Interviewer: The target is a thioredoxin-like fold domain-containing protein from Breznakiellaceae: MHSIEIYGYGDQEICSGCEGHCGDCAPGAKKATRLLVSEFESLISKTDFSGDVRFYEATEENLRRNEDVRKILTMADLAPAIVLDGKLLFLGGFSPEGLVEEVKKRI

The starting design is this minibinder: SPAFERFYRRFGGWLRYRYERLQRRSLEELIEILEILLNHKDYISDEQVDDMIEILRELIREKRAAQ

Modelled complex:
């Protein structure tokens, strides 16, 4: 059983086709983080992944769950942060397909 | 600065706003962020993390030189 936690701001638009690179993405390439999380959940559910996927809005309450994530998000503004089995896997953005690939490499 | 130009070239300017936000952080904050990334670097998936570490080191050097 594995655990994937995604911390971020659900309404924050990030570049889906740029692997978290914003600013140079084509118009319409940005998607809300909540949409990318939903797409990731759909993709990972079609794999042999066994575990939980949770999105945590980066509220003060939720950030108490992980101090390193709290510092990264609040001081470095590197949302979203993806944590796999308690270890920091991704920062600053993701494509749903790319995240599935990286999760598979770790399990 | 040299760190910003390298960051810009590597990411085509799309992380420009994030670099500018890092520049506004205090020396102490930058060191904390760097320490977190170094503690996790063997697990974090992305060559971009190595670039971020390099840029944090450069920003720290610049802030120390400006004191």
């Amino acid at each position: 059983m594995h655990s994937i936690e995604i911390y971020g701001y659900g309404d924050q638009e990030i570049c889906s086709g740029c692997e978290g690179h914003c600013g140079d993405c084509a118009p319409g390439a940005k998607k809300a983080t909540r949409l990318l999380v939903s797409e990731f959940e759909s993709l990972i559910s079609k794999t042999d992944f066994s575990g939980d996927v949770r999105f945590y809005e980066a509220t003060e309450e939720n950030l108490r769950r992980n101090e390193d994530v709290r510092k990264i998000l609040t001081m470095a503004d590197l949302a979203p942060a993806i944590v796999l089995d308690g270890k920091l896997l991704f920062l600053g953005g993701f494509s749903p397909e790319g995240l599935v690939e990286e999760v598979k490499k770790r399990i | 600065s040299p760190a910003f130009e390298r960051f810009y070239r590597r990411f085509g300017g799309w992380l420009r706003y994030r670099y500018e936000r890092l520049q506004r952080r205090s020396l102490e904050e930058l060191i904390e962020i760097l320490e977190i990334l170094l503690n996790h670097k063997d697990y974090i998936s992305d060559e971009q993390v190595d670039d971020m570490i390099e840029i944090l080191r450069e920003l720290i050097r610049e802030k120390r030189a400006a004191q």

Where do they meet?

Designer: The binder's second and third helices and a following loop cover the target's helix from Asp68 to Ala76, its Asp77–Leu78 loop and its strand from Lys87 to Leu91, beside its loop around His21. All structures and effects on binding here are computed, not measured.

Interviewer: What happens when the binder's arginine 21 goes to glutamine and isoleucine 36 to arginine?

Designer: Predicted affinity decreases sharply. Arg21 had a salt bridge to target Asp77, and Ile36 lay against target Asp68, Lys71 and Ile72. This design has no reliable placement, and either mutation could be responsible.

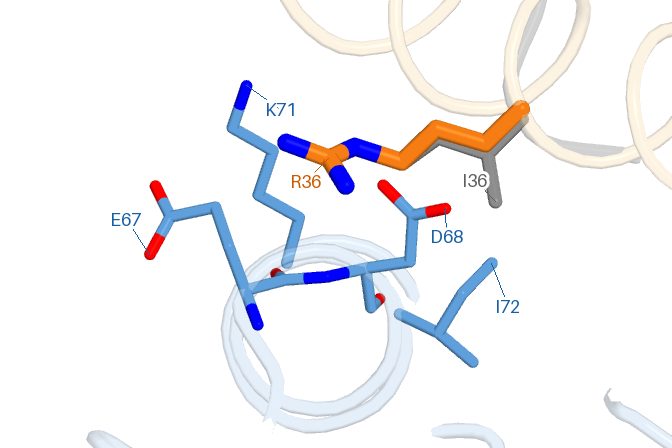
Isoleucine 36 to arginine, overlaid on the earlier pose near target Asp68, Lys71 and Ile72, with old side chains gray, new ones orange and target residues blue. Each close-up shows one of several predicted models, with close polar atoms joined by dashes; a bond that most other predictions lack is treated as absent in the text.

Interviewer: And tyrosine 17 to arginine with arginine 18 to leucine?

Designer: A large predicted gain, making this the baseline. In the second helix, position 18 trades a hydrogen bond to target Asp77's backbone for contact with target Leu78, while Arg17 grazes target Gly23. The pose shifts, and binder Trp14 also reaches Leu78. Covering that hydrophobic residue may help, but the mutations share the credit.

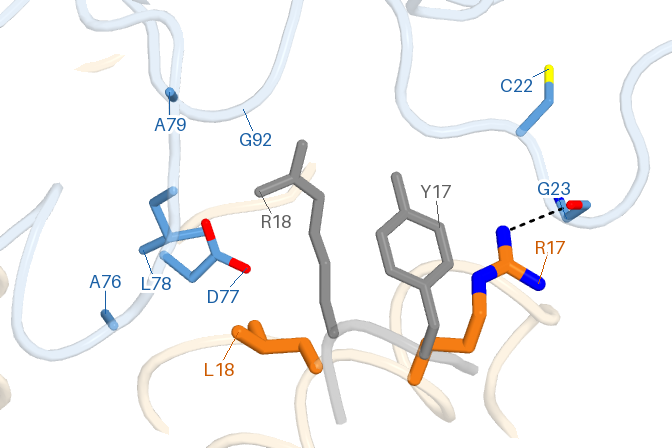
Tyrosine 17 to arginine and arginine 18 to leucine, near target Gly23, Asp77 and Leu78.

Interviewer: Tyrosine 43 to proline?

Designer: It is predicted to be very damaging. Ending the third helix, Tyr43 touched target Leu84, Lys87, Leu89 and Arg106, with a backbone hydrogen bond to the last. Proline keeps none of this, perhaps because its ring distorts the backbone.

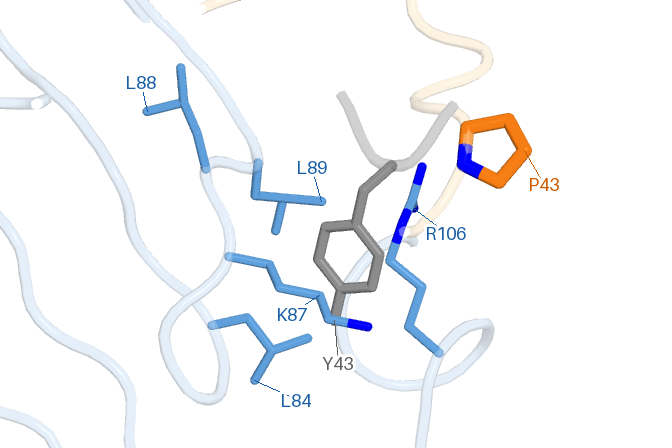
Tyrosine 43 to proline, near target Leu84, Lys87, Leu89 and Arg106.

Interviewer: Isoleucine 33 to methionine?

Designer: That makes a poorer predicted binder. Methionine keeps target Met75 and Ala76 and adds Leu78, but binder Arg21 loses its salt bridge. The longer side chain may unsettle the fit.

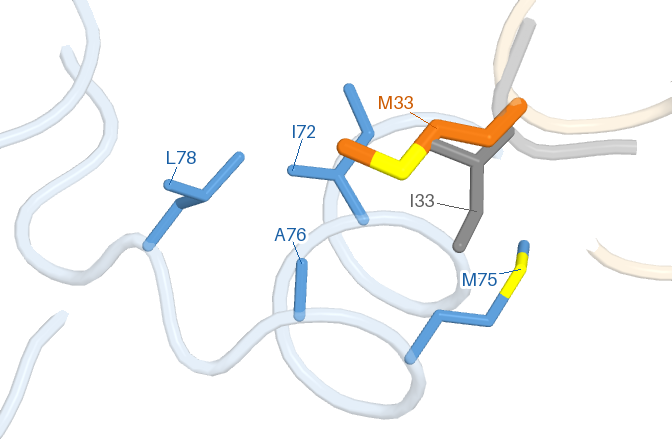
Isoleucine 33 to methionine, near target Met75, Ala76 and Leu78.

Interviewer: What about arginine 17 to threonine?

Designer: Predicted binding is reduced. Only a faint contact with target Gly23 disappears, which hardly explains it, though threonine generally suits helices less well.

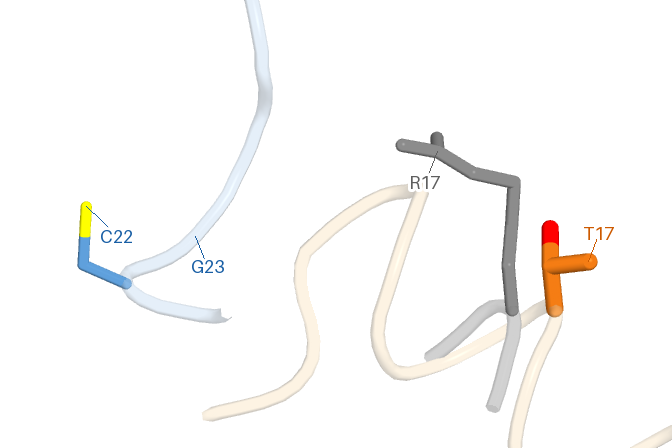
Arginine 17 to threonine, near target Cys22 and Gly23.

Interviewer: Glutamate 29 to glutamine, together with tyrosine 43 to arginine?

Designer: A predicted loss. Position 29 still meets target Met75. Arg43 retains target Lys87 and Arg106 but loses both leucines, and its positive charge may sit badly beside those basic residues.

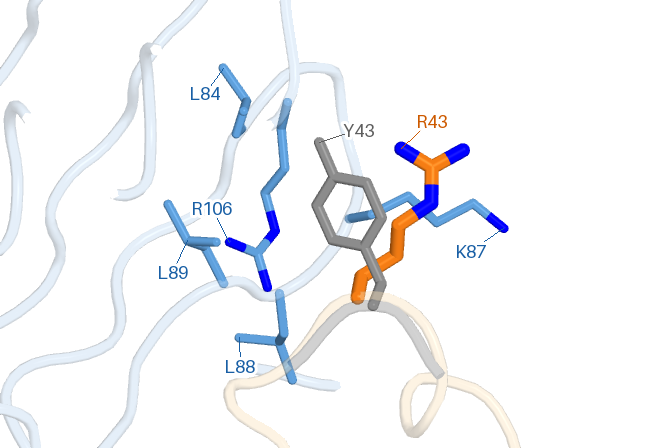
Tyrosine 43 to arginine, near target Leu84, Lys87, Leu89 and Arg106.

Interviewer: Serine 45 to alanine?

Designer: Predicted affinity increases, so alanine joins the baseline. This loop position still touches target Phe90 and now makes a backbone hydrogen bond with target Leu89. A small nonpolar side chain plausibly settles better against the strand.

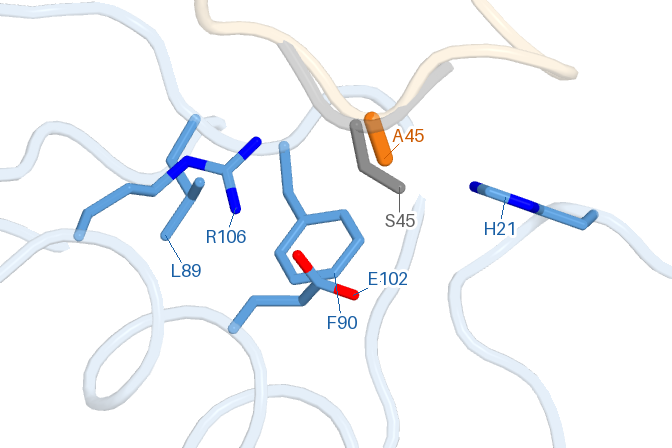
Serine 45 to alanine, near target Leu89 and Phe90.

Interviewer: Phenylalanine 11 to glycine?

Designer: It is predicted to be tolerated, without benefit, so the baseline stands. Neither residue, in the first helix, makes steady contact with the target.

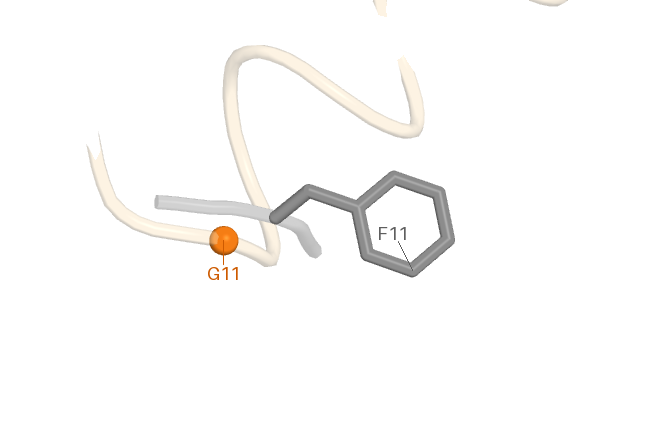
Phenylalanine 11 to glycine, with no target residue close enough to draw.

Interviewer: Tyrosine 43 to serine and aspartate 46 to asparagine?

Designer: Predicted binding is improved, and both carry forward. Ser43 gives up target Leu84 and Leu89 but hydrogen-bonds to target Leu88's backbone. Where Asp46 had no steady contact, Asn46 meets target His21 and Phe90 and bonds to Leu91's backbone. Either or both may help by securing the strand.

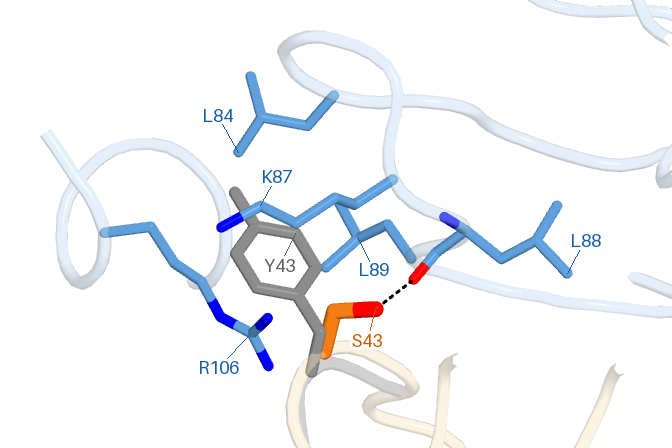
Tyrosine 43 to serine, near target Lys87, Leu88 and Arg106.

Interviewer: Glutamate 32 to phenylalanine, plus isoleucine 44 to methionine?

Designer: The pair is predicted to be damaging. Phe32 forfeits a salt bridge with target Lys71. Met44 reaches more of the target's strand but loses the backbone hydrogen bond with Leu88. Either loss could matter.

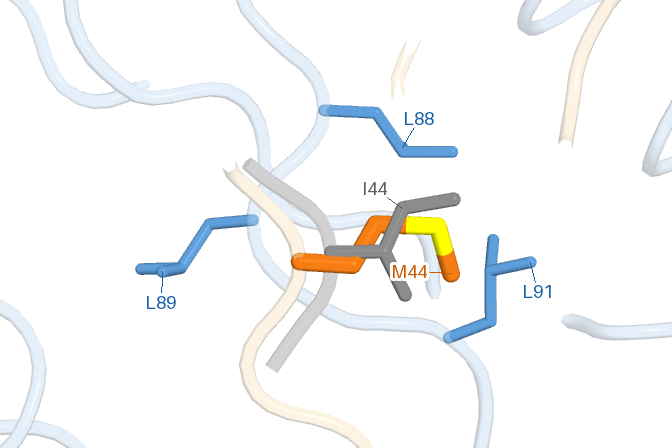
Isoleucine 44 to methionine, near target Leu88, Leu89 and Leu91.

Interviewer: Arginine 17 to asparagine with glutamate 29 to lysine?

Designer: Predicted affinity decreases. Asn17 loses the light touch on target Gly23, as threonine did, while Lys29 keeps target Met75. The contacts leave the cause unclear.

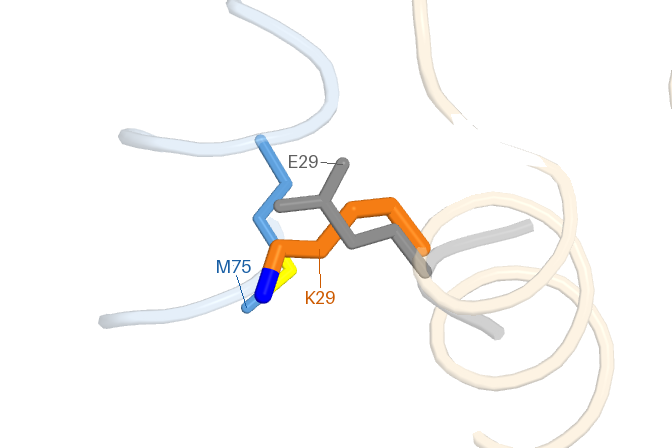
Glutamate 29 to lysine, beside target Met75.

Interviewer: Asparagine 46 to proline?

Designer: This design is a poorer predicted binder. Proline only brushes target Arg106, abandoning His21, Phe90 and the bond to Leu91. Binder Gln48 takes over the last two, apparently without compensating.

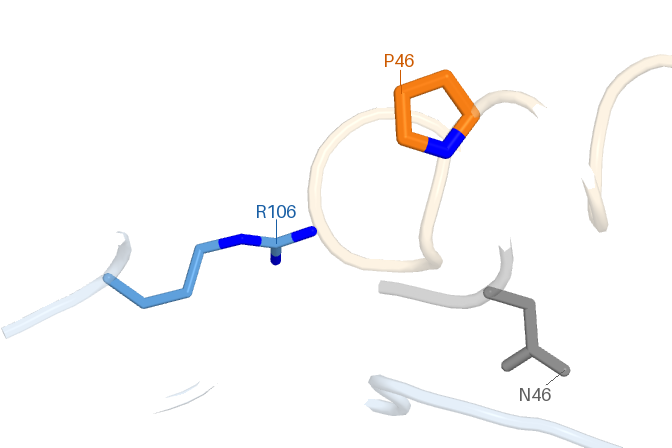
Asparagine 46 to proline, with the old binder overlaid on the new pose, near target Arg106.

Interviewer: Glutamate 29 to glutamine by itself?

Designer: Predicted binding is essentially unchanged, and glutamate stays. Both lie against target Met75, so the charge seems dispensable. That points to Arg43 in the earlier pair, although the baseline differed.

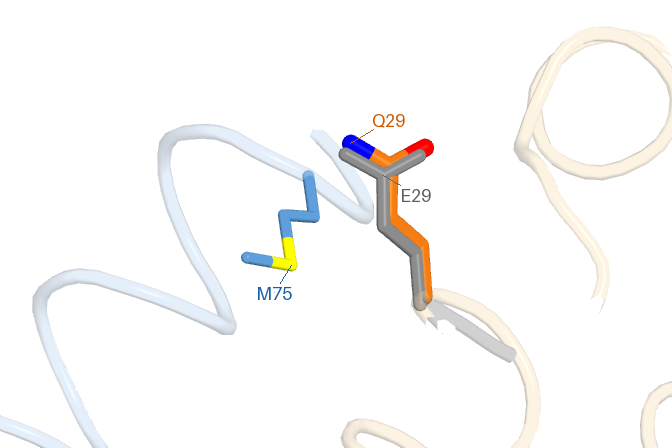
Glutamate 29 to glutamine, beside target Met75.

Interviewer: How about glycine 13 to serine, leucine 18 to arginine, isoleucine 33 to glutamine and leucine 37 to phenylalanine?

Designer: A large predicted loss. Ser13 skims target Gly23 and Asp24, and Phe37 meets target Leu91. Arg18 regains its bond to target Asp77 while still touching Leu78. Gln33 bonds to target Lys71's backbone but loses Ala76. Polar groups at 18 and 33 may suit this hydrophobic patch poorly, but no mutation is isolated.

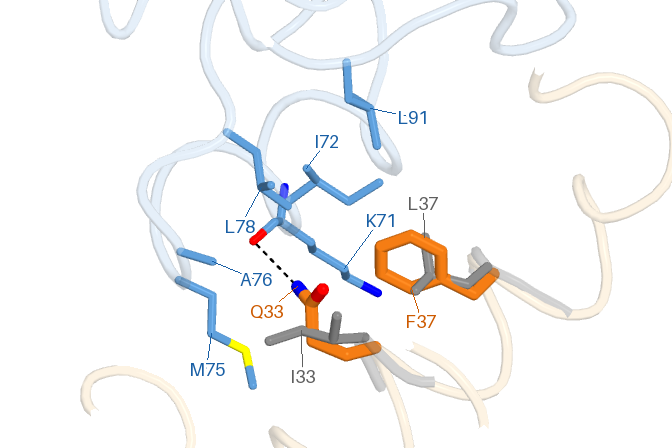
Isoleucine 33 to glutamine and leucine 37 to phenylalanine, near target Lys71, Ile72, Met75 and Leu91.

Interviewer: Leucine 37 to isoleucine and methionine 52 to isoleucine?

Designer: Predicted affinity holds about level, so neither is kept. Ile37 sits more firmly against target Ile72 and Leu91, while position 52, in the fourth helix, loses marginal contacts with target Leu78 and Leu91. The effects may be small or cancel.

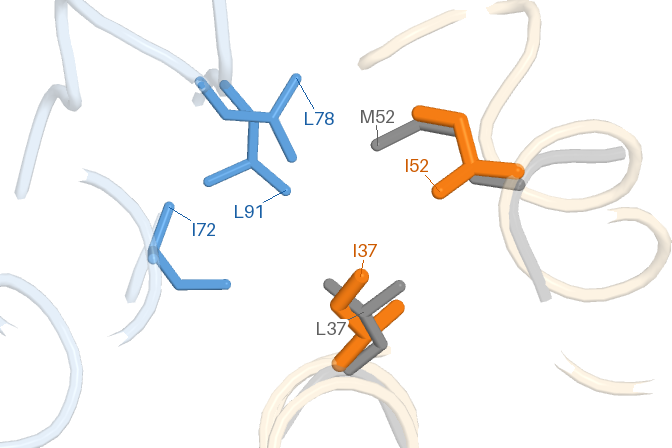
Leucine 37 and methionine 52 to isoleucine, near target Ile72, Leu78 and Leu91.

Interviewer: Phenylalanine 11 to glycine, tryptophan 14 to phenylalanine, arginine 21 to valine and isoleucine 33 to leucine?

Designer: Together they are predicted to be advantageous, and all enter the baseline. Gly11 just reaches target Gly23. Phe14 keeps target Gly20, Leu78 and His21, minus a hydrogen bond. Val21 replaces the salt bridge and hydrogen bonds with nonpolar contact at target Ala76 and Asp77. Leu33 adds target Lys71 and Ile72 to Met75 and Ala76. Better hydrophobic fit is a plausible shared explanation.

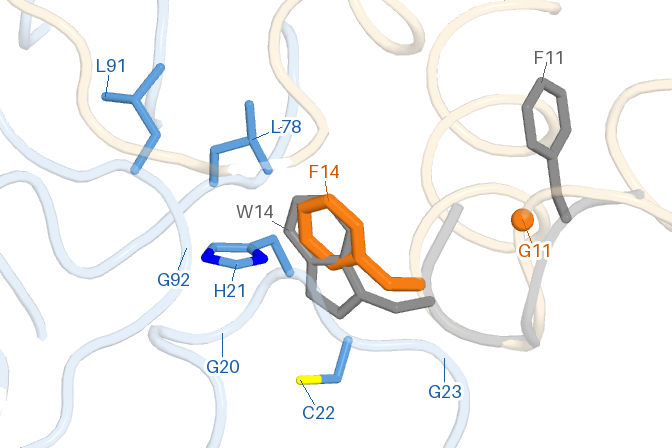
Tryptophan 14 to phenylalanine and phenylalanine 11 to glycine, near target Gly20, His21, Gly23 and Leu78.

Interviewer: Phenylalanine 14 to isoleucine, valine 21 to threonine, leucine 37 to serine and alanine 45 to proline?

Designer: Predicted binding is greatly reduced. Ile14 leaves target Gly20, His21 and Leu78 for Cys22 and Gly23. Thr21 loses target Asp77, and Ser37 loses contact altogether. Pro45, lacking an amide hydrogen, drops the backbone bond with target Leu89, and binder Ile44 loses its own with Leu88. The blame cannot be divided.

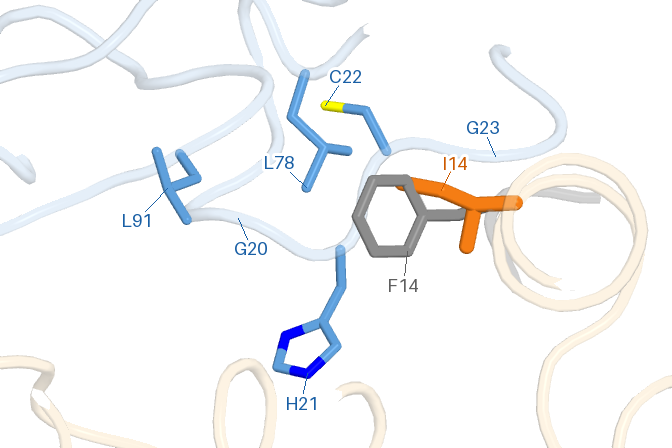
Phenylalanine 14 to isoleucine, near target Gly20, His21, Cys22, Gly23 and Leu78.

Interviewer: Which design comes out best?

Designer: The baseline that introduced Phe14, Val21 and Leu33. It is a far better predicted binder than the start, with a confidently modelled interface: SPAFERFYRRGGGFLRRLYEVLQRRSLEELIELLEILLNHKDSIANEQVDDMIEILRELIREKRAAQ

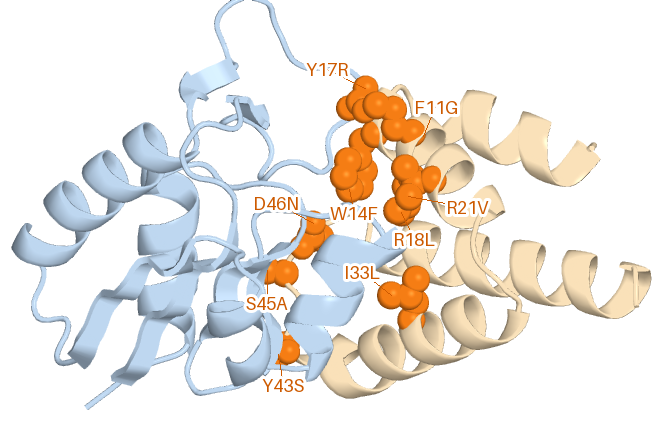
The final complex, with the target pale blue, the binder pale orange and side chains differing from the start as orange spheres.

Interviewer: What does this target want from a binder?

Designer: The predictions favor hydrophobic cover from target Ile72 to Leu78: an aromatic residue at binder position 14, leucines at 18 and 33, valine at 21 and isoleucine at 36, though most of that evidence comes from combined mutations. They also favor hydrogen bonds along the target's strand, through Ser43, Ile44, a small Ala45 and Asn46. Arg17 is worth keeping for unclear reasons, as is Glu32 opposite target Lys71, while positions 11 and 29 have some freedom.

They disfavor proline at 43 and 46 and methionine at 33. Less certainly, they argue against proline at 45, arginine at 43, and polar side chains in the hydrophobic patch.